The target is an Immunity protein 63 domain-containing protein from Hymenobacter, possibly a single domain of it.

Target sequence: MESVMLVSERGDLLAHFQLLIQQKLSDTDVTIQIESGDFVTERGSRTRIYFRYDGSIEDVGWDEMELEFIRHYYSTEPHVYSLNYRGIEFVKEVLTLIANSSEYLIDNDCGTLLPGDEFVQKMQQNPTWYWFDDL

Starting nanobody, numbered sequentially like the target: QVQLQESGGGLVQAGGSLRLSCAASGSIDISYAMGWYRQAPGKEREQVAGIVGRTVTYYADSVKGRFTISRDNDTVYLQMNSLKPEDTAVYYCAAERLGLRRGGERPGYWGQGTQVTVSS

All structures and binding changes here are computed predictions, and none has been measured.

In round 1, G104→R probably improves binding. The CDR3 glycine has no steady contact, whereas the arginine lies against target L135, and binder R102 gains a backbone hydrogen bond to target D109. The long side chain seems to reach surface that glycine leaves uncovered. This design becomes the template, the best so far, on which further mutations are made.

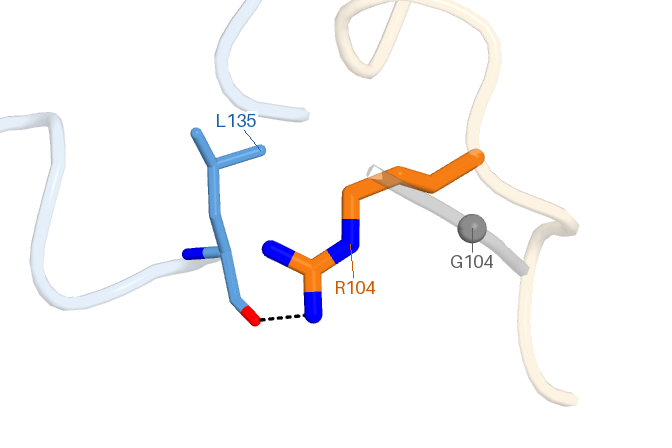
G104→R beside target L135, with the old residue in gray, the new one in orange and the target in blue. Here and below, any dashes link polar atoms that lie close in one sampled model; a bond that most other predictions lack is treated as absent in the text.

Round 2 tries L100→A, which is predicted to be unfavorable. This CDR3 leucine rests against target G61, W62, D107 and D109, while its backbone hydrogen-bonds to D107, C110 and G111. With alanine, the binder has no reliable placement. Alanine can still form backbone bonds, so the missing hydrophobic bulk is the likely cause. The template keeps leucine.

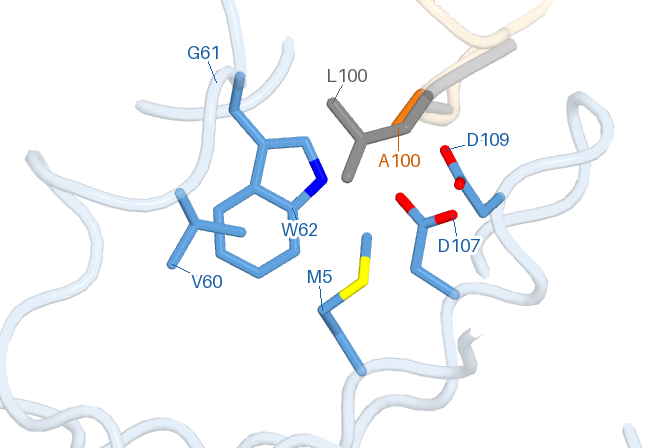
L100→A among target M5, V60, G61, W62, D107 and D109.

For round 3, L100→P, predicted binding moves sharply downward. None of the leucine's contacts can be confirmed, because the complex becomes uncertain. Proline lacks leucine's reach, has no amide hydrogen to donate and constrains the loop, all plausible liabilities where both side chain and backbone engage the target. It is dropped.

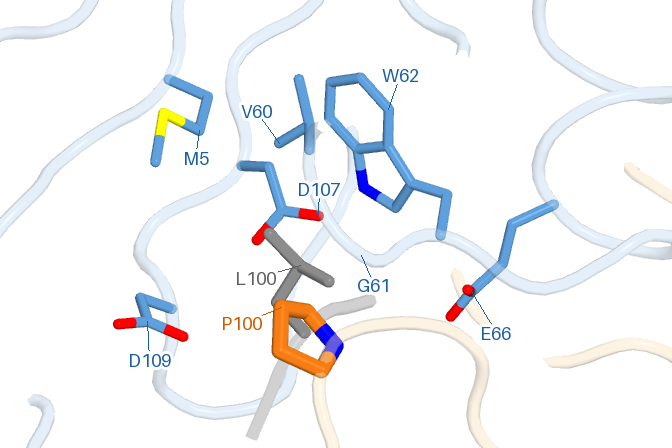
L100→P laid onto the template's pose, near target M5, W62, D107 and D109.

Carrying I30→P/A33→Y/G53→Q, the round 4 binder is expected to attach far less firmly. In the template's CDR1, I30 leans on target L114 and A33 grazes M65, while G53 in CDR2 only brushes target F69. The variant finds no dependable pose. A stiffened loop or crowding at the small residues could be responsible, but the mutations cannot be judged separately, and none is kept.

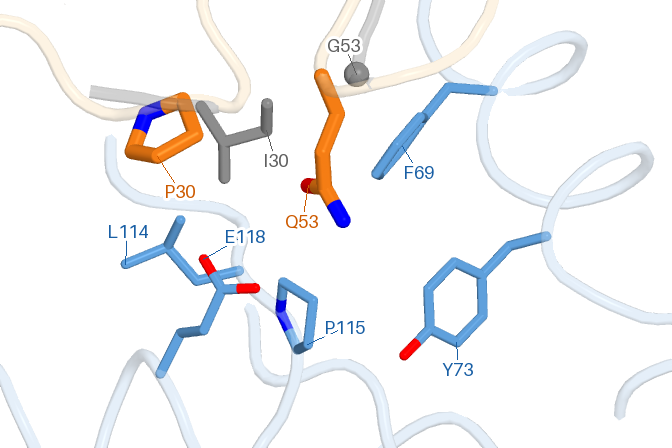
I30→P and G53→Q laid onto the template's pose, with target F69, Y73, L114, P115 and E118.

The outlook for D29→N, in round 5, is likely very negative for binding. D29 in CDR1 forms a salt bridge with target K122. Asparagine has nearly the same shape but no charge, and the binder's position becomes unresolved, which suggests that the charge is what matters. The aspartate stays.

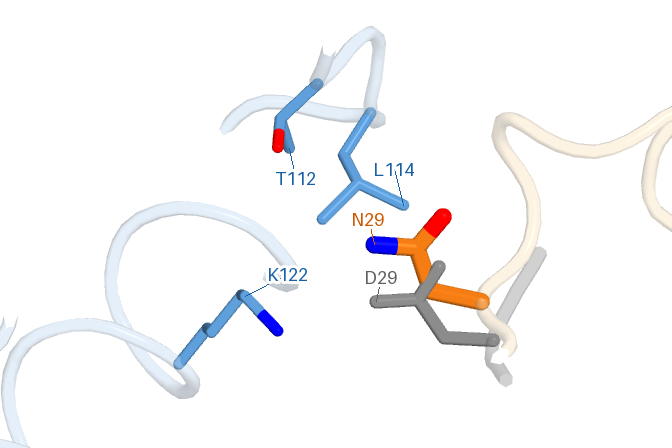
D29→N laid onto the template's pose, near target T112, L114 and K122.

In round 6, D29→I probably impairs binding severely. The salt bridge partner of target K122 becomes a hydrophobic residue, and again no convincing complex emerges. With polar and nonpolar neutral replacements faring so poorly, the position appears to need an acid. The template is unchanged.

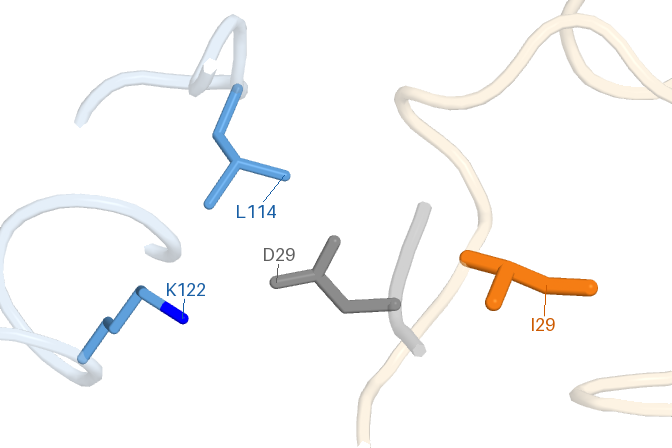
D29→I beside target L114 and K122.

Round 7 brings V52→L, a favorable mutation by prediction. The CDR2 valine touches target M65 and F69; leucine keeps F69 and trades M65 for L113, staying on a hydrophobic patch that suits it. Elsewhere, binder S31 gains hydrogen bonds to target T112 and K122, and binder R54 a backbone bond to target E118. Binder S31, V56 and R102 lose their respective contacts with target L114, H72 and D109. The gain may therefore come from a resettling of the whole interface. This becomes the template.

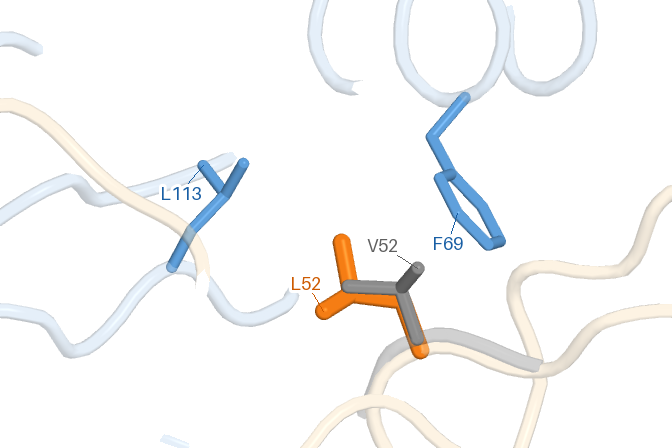
V52→L with target F69 and L113, the old binder laid onto the new pose.

With I30→V in round 8, the expected direction of binding is downward. Valine touches target L114 just as isoleucine does, and the only contact lost is in another loop, where binder R97 stops packing against target D134. The shorter side chain may fit less snugly, but the contacts do not really explain the decline. Isoleucine is retained.

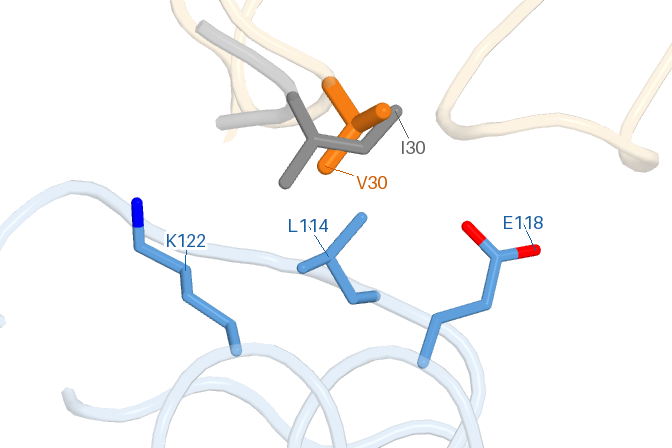
I30→V near target L114, E118 and K122.

Carrying I30→V/G53→S/R106→Y, the round 9 design is predicted to hold the target much more weakly. In the template, I30 meets target L114, G53 skims L114 and E118, and R106 in CDR3 forms salt bridges with target D63 and E66. The variant cannot be placed with confidence. Removing a positive charge from that acidic patch is a plausible cost, but I30→V is already unfavorable alone and the serine's share is unknown. The set is discarded.

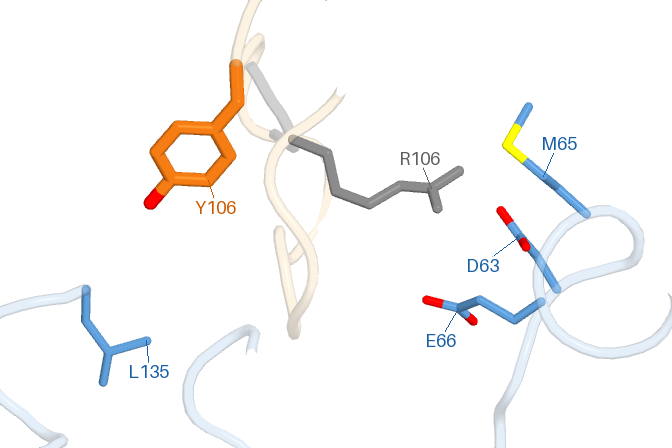
R106→Y laid onto the template's pose, with target D63, M65, E66 and L135.

Round 10 returns to L100→P on the current template, with a strongly negative predicted outlook. Here the leucine nestles among target M5, V60, G61, W62, D107 and D109, with a backbone hydrogen bond to D107. Proline again leaves the binding mode undefined, so the intolerance appears to persist across templates. Leucine remains.

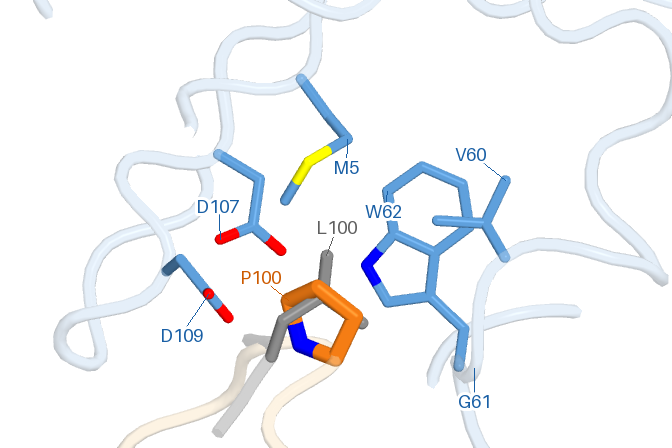
L100→P among target M5, V60, G61, W62, D107 and D109.

In round 11, G50→D/L98→F/L100→W probably weakens binding greatly. G50 in CDR2 lies at the edge of target F69, L98 in CDR3 covers target M65, E66 and F69, and L100 occupies its site by target W62. No trustworthy pose results. The aromatic rings may be too large, or the new charge may sit badly near F69; this round cannot tell which. The template stands.

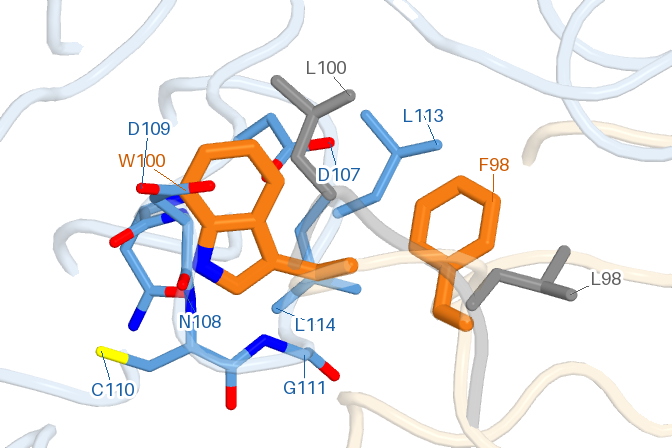
L98→F and L100→W laid onto the template's pose, with target D107 through G111, L113 and L114.

Round 12 tests S31→G, which is computed to be highly unfavorable. The CDR1 serine sits against target T112 and hydrogen-bonds to T112 and K122. Glycine removes the hydroxyl and makes the loop more flexible, and either effect could explain why the binder no longer settles in a clear position. Serine is kept.

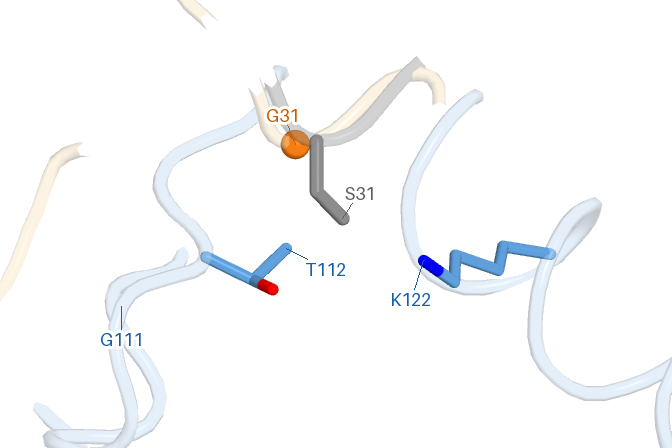
S31→G laid onto the template's pose, near target G111, T112 and K122.

For R54→S in round 13, predicted binding moves upward. This CDR2 arginine forms a salt bridge with target E118 in the starting design, but in the template it only packs against E118 and bonds to it through the backbone. Serine preserves the backbone bond and adds a side-chain hydrogen bond, while binder T55 loses its own to E118. A short hydroxyl group seems to serve this glutamate better than a long, flexible arginine that has stopped pairing with it. The variant becomes the template.

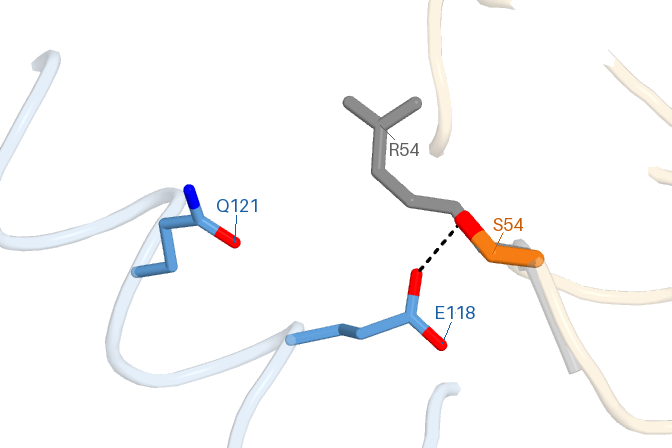
R54→S beside target E118 and Q121.

Carrying L52→M, the round 14 binder is expected to attach about as firmly as the template. Methionine keeps leucine's contacts with target F69 and L113 and also reaches L105. Binder L100 picks up target C110, and binder R101 hydrogen-bonds to target S3 and packs against M5. These additions bring no clear benefit, suggesting that position 52 accepts more than one aliphatic shape. The template keeps leucine.

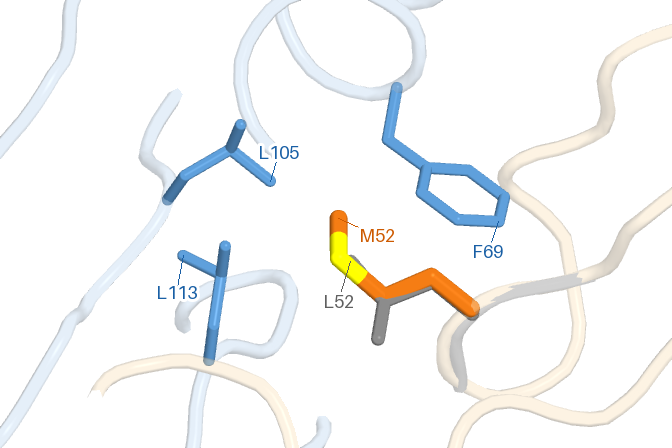
L52→M with target F69, L105 and L113.

The binding outlook for round 15, L52→V/T55→H/R97→S, is likely positive. Back as valine, residue 52 keeps target F69 but gives up L113. In CDR2, T55 grazes target Y73, P115 and E118, whereas histidine brushes only E118. In CDR3, S97 preserves arginine's hydrogen bond to the backbone of target G111, but loses the packing on G111 and D134, the hydrogen bond to T112 and the salt bridge with D134.

Meanwhile, binder L98 gains a backbone-to-backbone bond with target L113, binder I30 shifts from target L114 to K122, and binder V56 and Y58 release target P115 and F69, respectively. Better seating of the CDR3 backbone might outweigh the losses, but the contacts give no clear account, and no single mutation can take the credit. All three pass into the template.

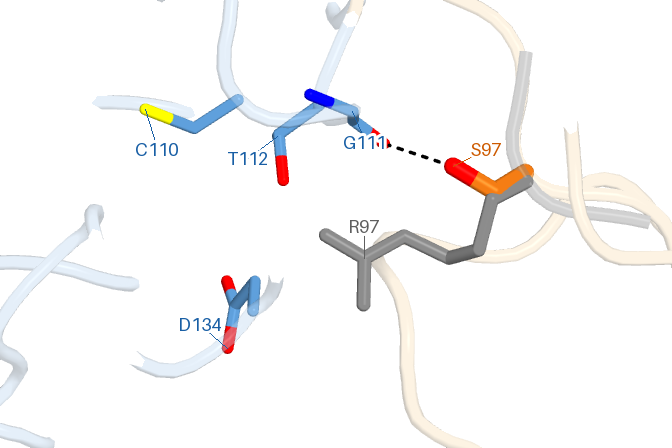
R97→S with target C110, G111, T112 and D134.

In round 16, S31→D/G99→R/L100→P probably does great harm to binding. It replaces the serine bonded to target T112 and K122, the CDR3 glycine whose backbone bonds to target E66, and the leucine beside target W62. The resulting pose is unreliable. L100→P is very damaging alone on earlier templates and could be enough here, so little can be inferred about the other mutations. None is adopted.

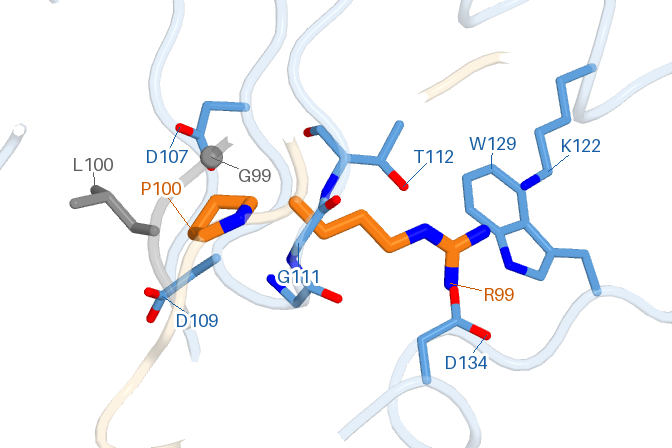
G99→R and L100→P laid onto the template's pose, with target residues including D107, D109, C110, G111 and T112.

Round 17 makes G53→E/E96→Y/R104→Y, predicted to be deeply unfavorable. In the template, G53 lightly touches target L114 and E118, while in CDR3, E96 rests on target M65 and R104 on target L135. The variant has no well-defined placement. A glutamate near E118 could be repelled and the tyrosines could crowd their sites, but these effects are not isolated. The template is retained.

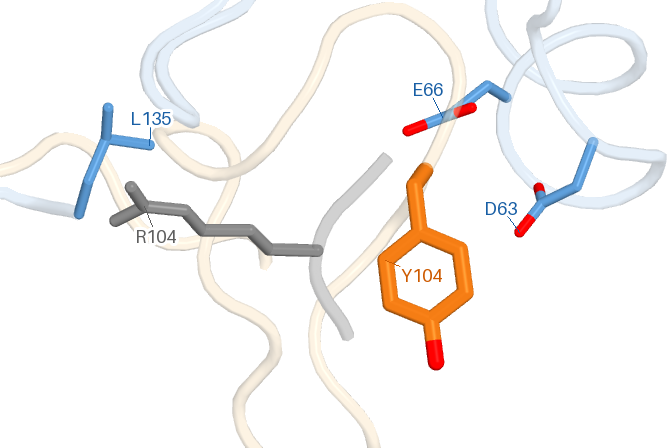
R104→Y laid onto the template's pose, near target D63, E66 and L135.

The best design is the one from round 15. It differs from the start by R54→S/T55→H/R97→S/G104→R, with position 52 back at valine. Its interface is modelled with confidence, and its predicted binding is far better than the starting nanobody's.

Final sequence: QVQLQESGGGLVQAGGSLRLSCAASGSIDISYAMGWYRQAPGKEREQVAGIVGSHVTYYADSVKGRFTISRDNDTVYLQMNSLKPEDTAVYYCAAESLGLRRGRERPGYWGQGTQVTVSS

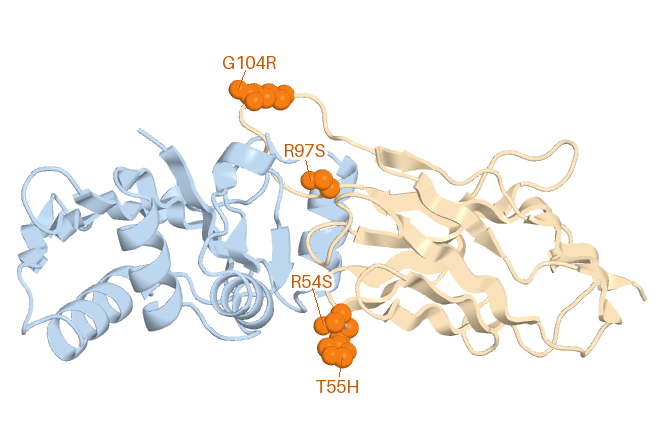
The whole final complex, with the target in pale blue, the binder in pale orange and side chains that differ from the start as orange spheres.

For this target, the predictions favor a CDR3 with leucine at 100, filling the site by target M5, G61 and W62 while its backbone bonds to D107, C110 and G111. Binder L98 and G99 extend that backbone bonding to target L113 and E66. Arginines line the rest of the loop: R104 against target L135, R102 paired with target E2, and R106 with target D63 and E66. Of these, only R104 has support from a single mutation.

In CDR1, the predictions favor an acid at 29 for target K122, isoleucine over valine at 30, and serine at 31 for target T112 and K122. In CDR2, they favor an aliphatic residue at 52 against target F69, supported by binder V56 on F69 and Y73, and a small hydrogen-bonding side chain at 54 for target E118. Binder H55 and S97 are supported only in combination with V52, though they suggest that a salt bridge to target D134 is dispensable.

The predictions argue against alanine or proline at 100, a neutral residue at 29 and glycine at 31. Aromatics at 33, 96, 98, 100, 104 or 106, and replacements for the glycines at 50, 53 or 99, appear only in combinations with poor predicted binding, so they warrant caution but remain untested alone.